Student: The target is a PAS domain-containing protein from Hyphomicrobiales, possibly just one domain of it: MTPFALPEKLDRDLVPVQSYWDGLRRAGNEMPFWDDVKQPVLEELGTGALLIDVFAQPERFRFNFLSRALNQGAASTLKGRFADEGALPHPFEYLRAQASAAVEARKPTYYRHEGDGGYARLLLPMWGDGRISMLLGAISSV

The starting nanobody is: QVQLVESGGGLVQPGRSLRLSCAASGYDVSVLIIAWYRQAPGKQRELVASILLAGRTKYADSVKGRFTISRDNGKNTVYLQMNSLKPEDTAVYYCNVRQFDYWGQGTQVTVSS

How does it sit on the target?

Tutor: It has no reliable placement, so its contacts are unknown. All structures and changes in binding here come from calculation, not experiment. Residues are numbered sequentially along each chain, without an antibody scheme. Each mutant is compared with the parent, the best design so far.

Student: What happens with the binder's Tyr27 to Leu in CDR1, plus Asp101 to Pro in CDR3?

Tutor: Predicted binding is reduced. The mutant has no settled position either, so contacts cannot say why.

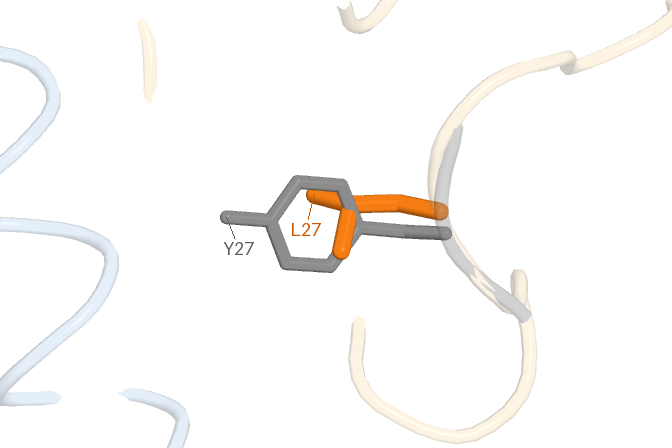
Tyr27 to Leu, with the parent laid onto the mutant's pose: old side chain gray, new orange, and target residues (blue in other close-ups) too distant to draw. These views use one predicted model apiece and draw its polar contacts as dashes; the text goes by what most predictions agree on, which may be fewer bonds.

Student: And Tyr27 to His with Gln99 to Asn, in CDR3?

Tutor: The pair is disfavored by the calculation. Placement stays uncertain, and neither replacement can be blamed individually.

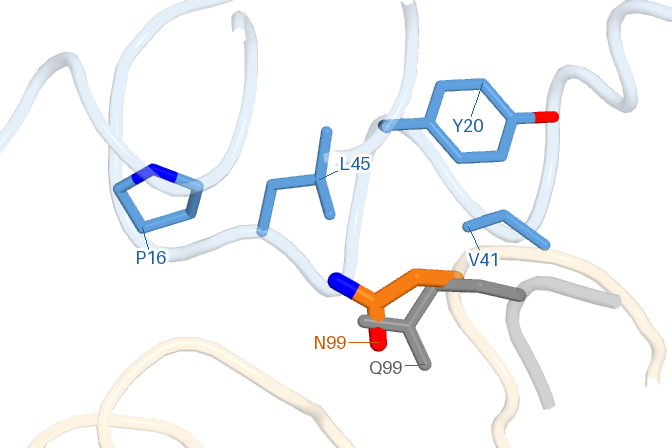
Gln99 to Asn, with target Pro16, Tyr20, Val41 and Leu45.

Student: Gln99 to His alone?

Tutor: A ring in place of the flexible amide is predicted to destabilize the complex, with no dependable structure to explain it.

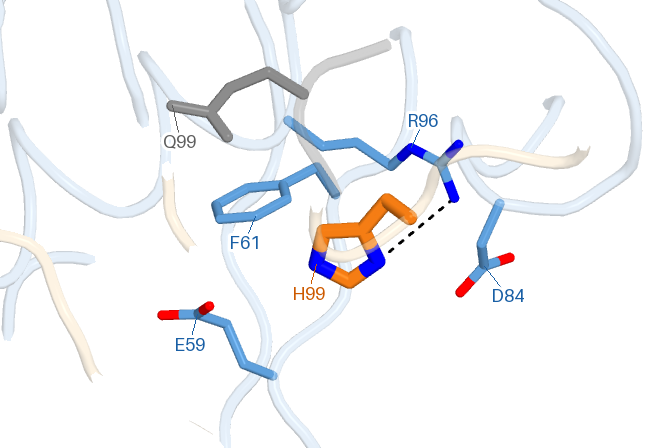
Gln99 to His, the parent overlaid on the mutant's pose, with target Glu59, Phe61, Asp84 and Arg96.

Student: Gln99 to Met together with Asp101 to Glu?

Tutor: Predicted binding is reduced. One side chain loses polarity and the other lengthens, but their partners are unknown.

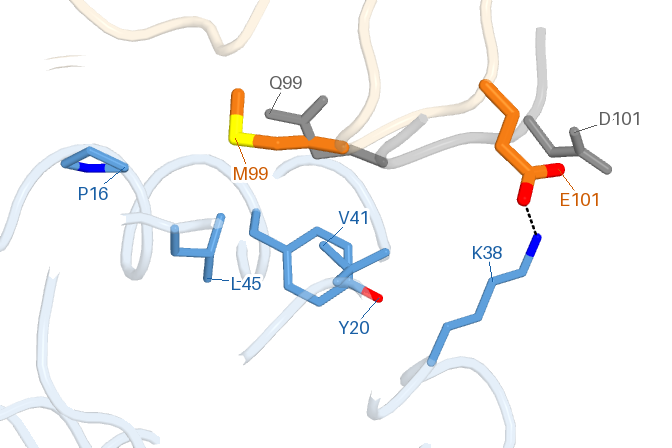
Gln99 to Met and Asp101 to Glu, with target Tyr20, Lys38 and Val41.

Student: What about Phe100 to Val, also in CDR3?

Tutor: The calculation disfavors it. The lost aromatic surface may matter, though no trustworthy pose supports that guess.

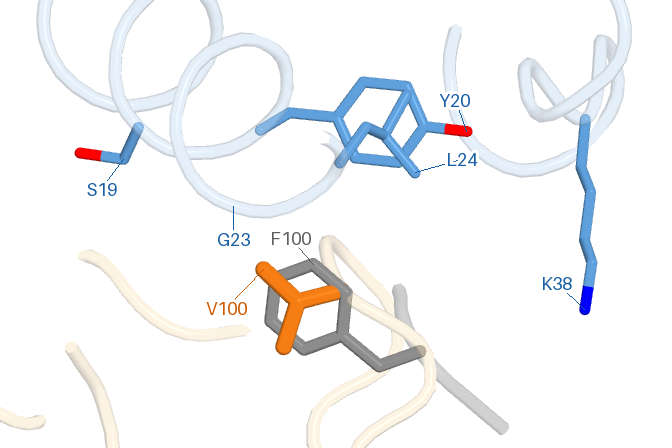
Phe100 to Val, with target Tyr20, Gly23 and Leu24.

Student: Tyr27 to Leu by itself?

Tutor: It is predicted to destabilize the complex. Leucine thus carries a cost even without Pro101, for no visible reason.

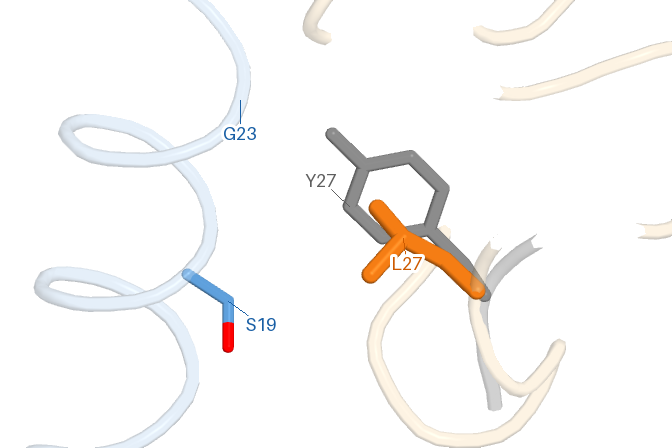
Tyr27 to Leu, with target Ser19 and Gly23.

Student: And Tyr27 to Glu?

Tutor: Predicted binding is essentially unchanged, and the pose is still unresolved. An aromatic ring seems dispensable here. The starting design remains the parent.

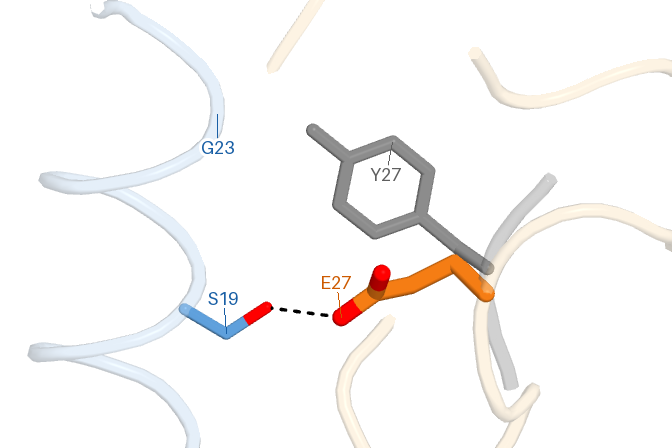
Tyr27 to Glu, with target Ser19 and Gly23.

Student: What does Leu53 to Ile do in CDR2?

Tutor: Leucine's contacts are unknown. The replacement is favored by the calculation, and this mutant becomes the parent. The nanobody now has a credible pose, with Ile53 against the target's Pro16, in a helix, and Leu45, in a loop. Both isomers are hydrophobic, so the gain probably comes from shape: isoleucine branches nearer the backbone.

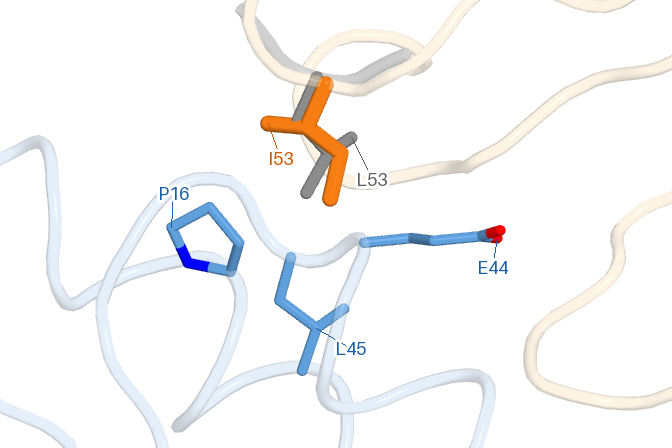
Leu53 to Ile, with target Pro16, Glu44 and Leu45.

Student: How about Ile33 to Val in CDR1, with Asp101 to Ser?

Tutor: Ile33 rests against the target's Glu44, while Asp101 only grazes its Lys38. Predicted binding is greatly reduced, and the placement becomes unreliable again. Less packing or the lost negative charge could be responsible.

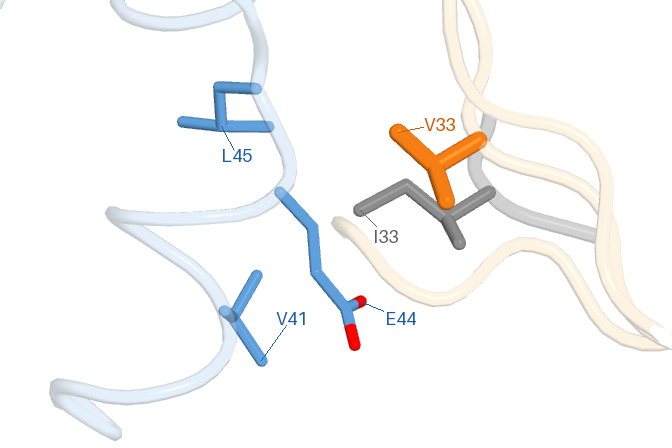
Ile33 to Val, with target Val41, Glu44 and Leu45.

Student: Gln99 to Leu plus Phe100 to Ile?

Tutor: Both original residues touch Tyr20 on the target's helix, and Phe100 also covers Gly23. The pair is strongly disfavored by the calculation. No clear pose survives, suggesting that this part of CDR3 anchors the nanobody.

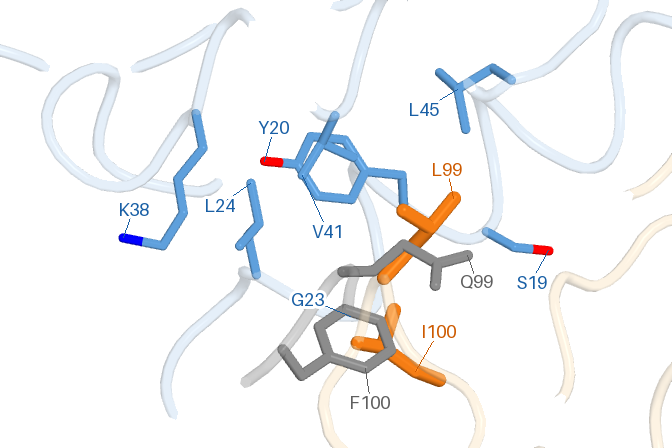
Gln99 to Leu and Phe100 to Ile, with target Tyr20, Gly23 and Val41.

Student: And Phe100 to Ile alone, changing just the ring over Tyr20 and Gly23?

Tutor: That is predicted to destabilize the complex severely, and it also leaves the pose uncertain. Glycine has no side chain, so it may offer a flat patch that a broad ring covers better than a branched chain.

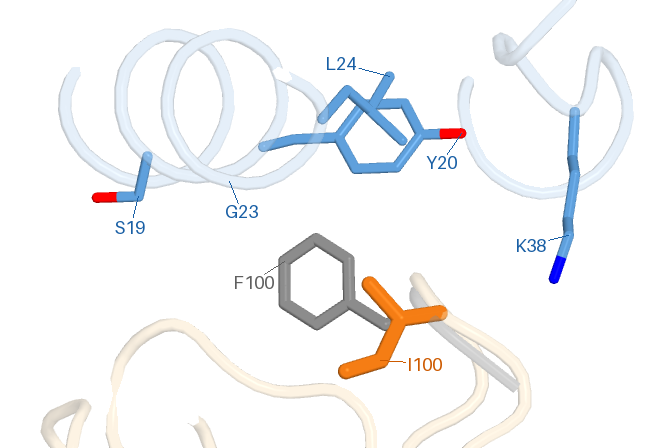
Phe100 to Ile, overlaid on the parent's pose, with target Tyr20, Gly23 and Leu24.

Student: What of Gln99 to Val, at the other contact with Tyr20?

Tutor: Predicted binding is sharply reduced, and new contacts cannot be assigned. Valine may lack the reach or polarity needed here. The parent still carries only the Ile53 replacement.

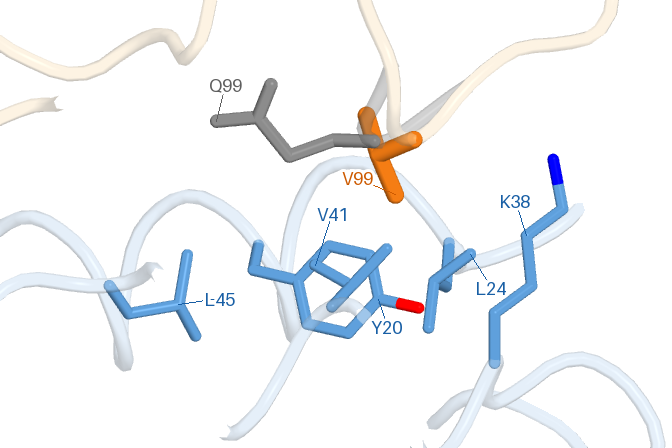
Gln99 to Val, overlaid on the parent's pose, with target Tyr20, Leu24 and Val41.

Student: In CDR2, Leu52 to Lys and Ala54 to Lys?

Tutor: Leu52 leans on the target's Glu44, and Ala54 has no consistent partner. Predicted binding is greatly improved, and both lysines are carried forward. Lys52 forms a salt bridge with Glu44, while Lys54 reaches Gly46 in the same target loop. Charge pairing and added reach probably help, but their shares cannot be separated.

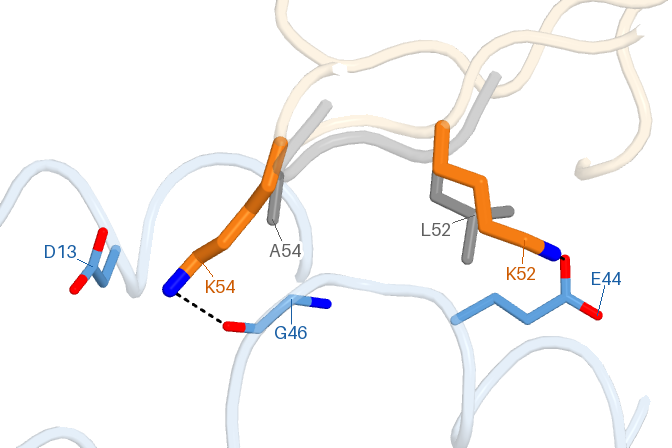
Leu52 to Lys and Ala54 to Lys, with target Asp13, Glu44 and Gly46.

Student: Ile33 to Val with Lys54 to Asn?

Tutor: In the parent these touch the target's Glu44 and Gly46, respectively. The calculation strongly disfavors this mutant. Val33 still meets Glu44, but Asn54 finds no lasting contact. Also gone are the Lys52 salt bridge and Tyr27's hydrogen bond to the backbone of target Gly23. The shorter side chains may unsettle the wider interface, though either could be the cause.

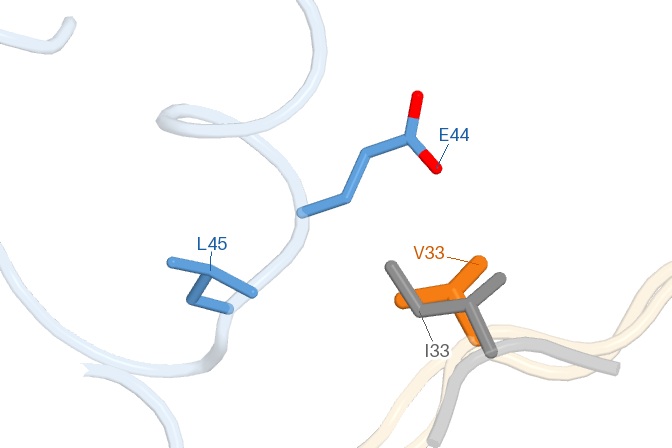
Ile33 to Val, with target Glu44 and Leu45.

Student: What about Arg98 to Tyr in CDR3?

Tutor: Arg98 lies against the target's Glu44 and forms a salt bridge with it. Tyrosine is predicted to stabilize the complex and joins the parent. It gives up the bridge, but touches both Glu44 and the target's Val41. With Lys52 already pairing with that glutamate, covering a hydrophobic neighbor may be worth more than a second positive charge.

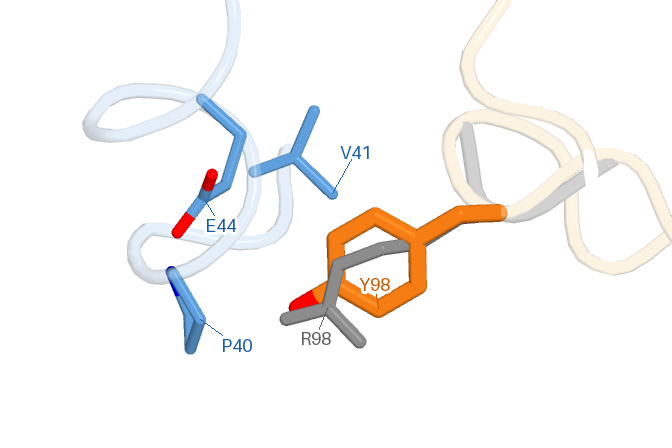
Arg98 to Tyr, with target Pro40, Val41 and Glu44.

Student: And Phe100 to His?

Tutor: Phe100 now spans the target's Tyr20, Gly23 and Leu24. Predicted binding is reduced. Histidine keeps the first two contacts but misses Leu24, while the binder's Val31 gains one with target Val15. A smaller, more polar ring probably covers this patch less well.

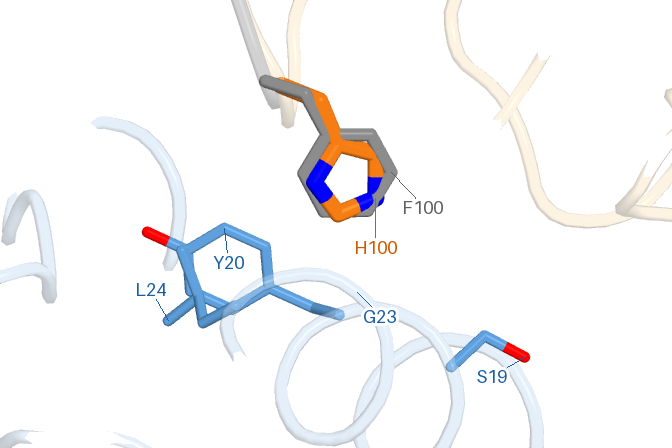
Phe100 to His, with target Tyr20, Gly23 and Leu24.

Student: Ile33 to Pro combined with Phe100 to Met?

Tutor: Ile33 sits on the target's Glu44, and Phe100 on that same helical patch. The pair is predicted to destabilize the complex greatly, and no convincing placement remains. Proline might distort the backbone, and methionine lacks a flat face, but neither effect is isolated.

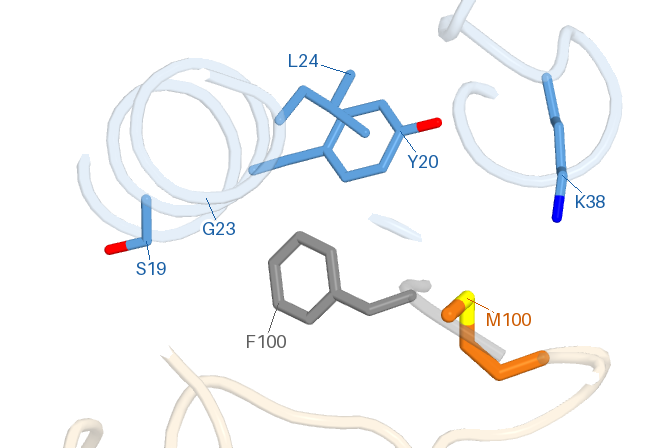
Phe100 to Met, overlaid on the parent's pose, with target Tyr20, Gly23 and Leu24.

Student: Tyr27 to Met with Lys52 to Phe?

Tutor: Tyr27 touches the target's Ser19 and hydrogen-bonds to its Gly23 backbone, while Lys52 pairs with Glu44. This mutant is favored by the calculation and becomes the parent. Met27 keeps the Ser19 contact without the hydrogen bond, and Phe52 lies against Glu44. Tyr98 loses touch with that glutamate, but the binder's Arg56 now forms a salt bridge to it. That handover may make Lys52 dispensable, though neither replacement can take the credit alone.

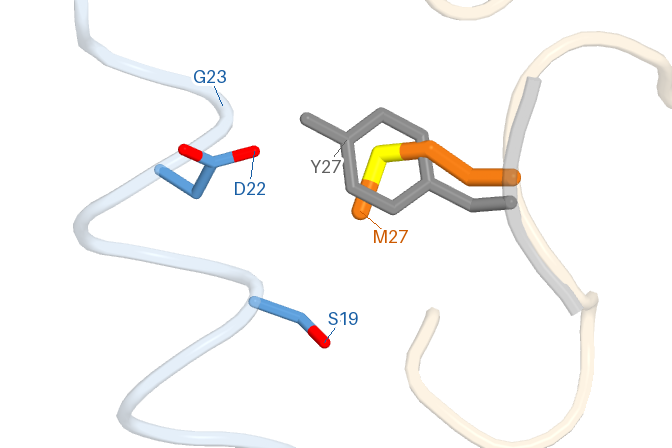
Tyr27 to Met, with target Ser19, Asp22 and Gly23.

Student: Which design is best overall?

Tutor: That one, combining Tyr27 to Met, Leu52 to Phe, Leu53 to Ile, Ala54 to Lys and Arg98 to Tyr. Its interface is confidently modelled, and predicted binding is greatly improved over the start. Its sequence is: QVQLVESGGGLVQPGRSLRLSCAASGMDVSVLIIAWYRQAPGKQRELVASIFIKGRTKYADSVKGRFTISRDNGKNTVYLQMNSLKPEDTAVYYCNVYQFDYWGQGTQVTVSS

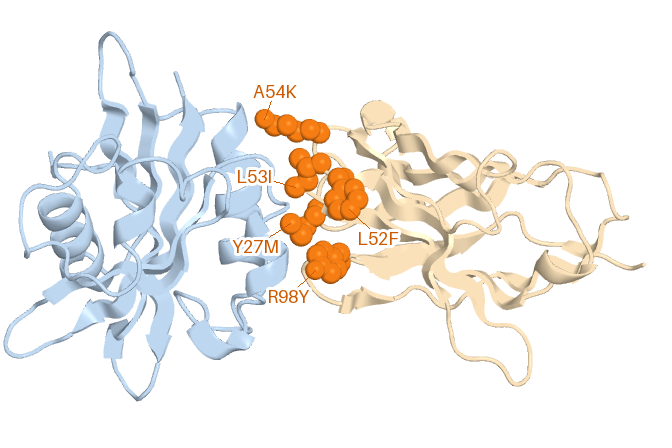
The whole final complex, target pale blue and binder pale orange, with side chains that differ from the start as orange spheres.

Student: So what does this target want from a binder?

Tutor: The predictions favor broad packing along its helix. Keep a large hydrophobic ring at binder position 100, over the target's Tyr20, Gly23 and Leu24, and glutamine at 99, against Tyr20 and Val41. Isoleucine at 53 suits the target's Pro16 and Leu45, and tyrosine at 98 suits its Val41. The binder's Met27 and Val31 add cover around target Ser19.

Around the target's acidic residues, they favor packing supported by long, positive side chains. The binder's Ile33 and Phe52 touch Glu44 while Arg56 supplies the opposite charge. Lys54 forms a salt bridge with target Asp13 and a hydrogen bond to the Gly46 backbone. Individual salt bridges to Glu44 appear exchangeable when another partner is available.

They argue against valine, isoleucine or histidine at 100, and valine or histidine at 99. Leucine at 27 is disfavored in the starting design. Changing Ile33 or Asp101, or shortening Lys54, also looks risky, although that evidence comes only from paired replacements.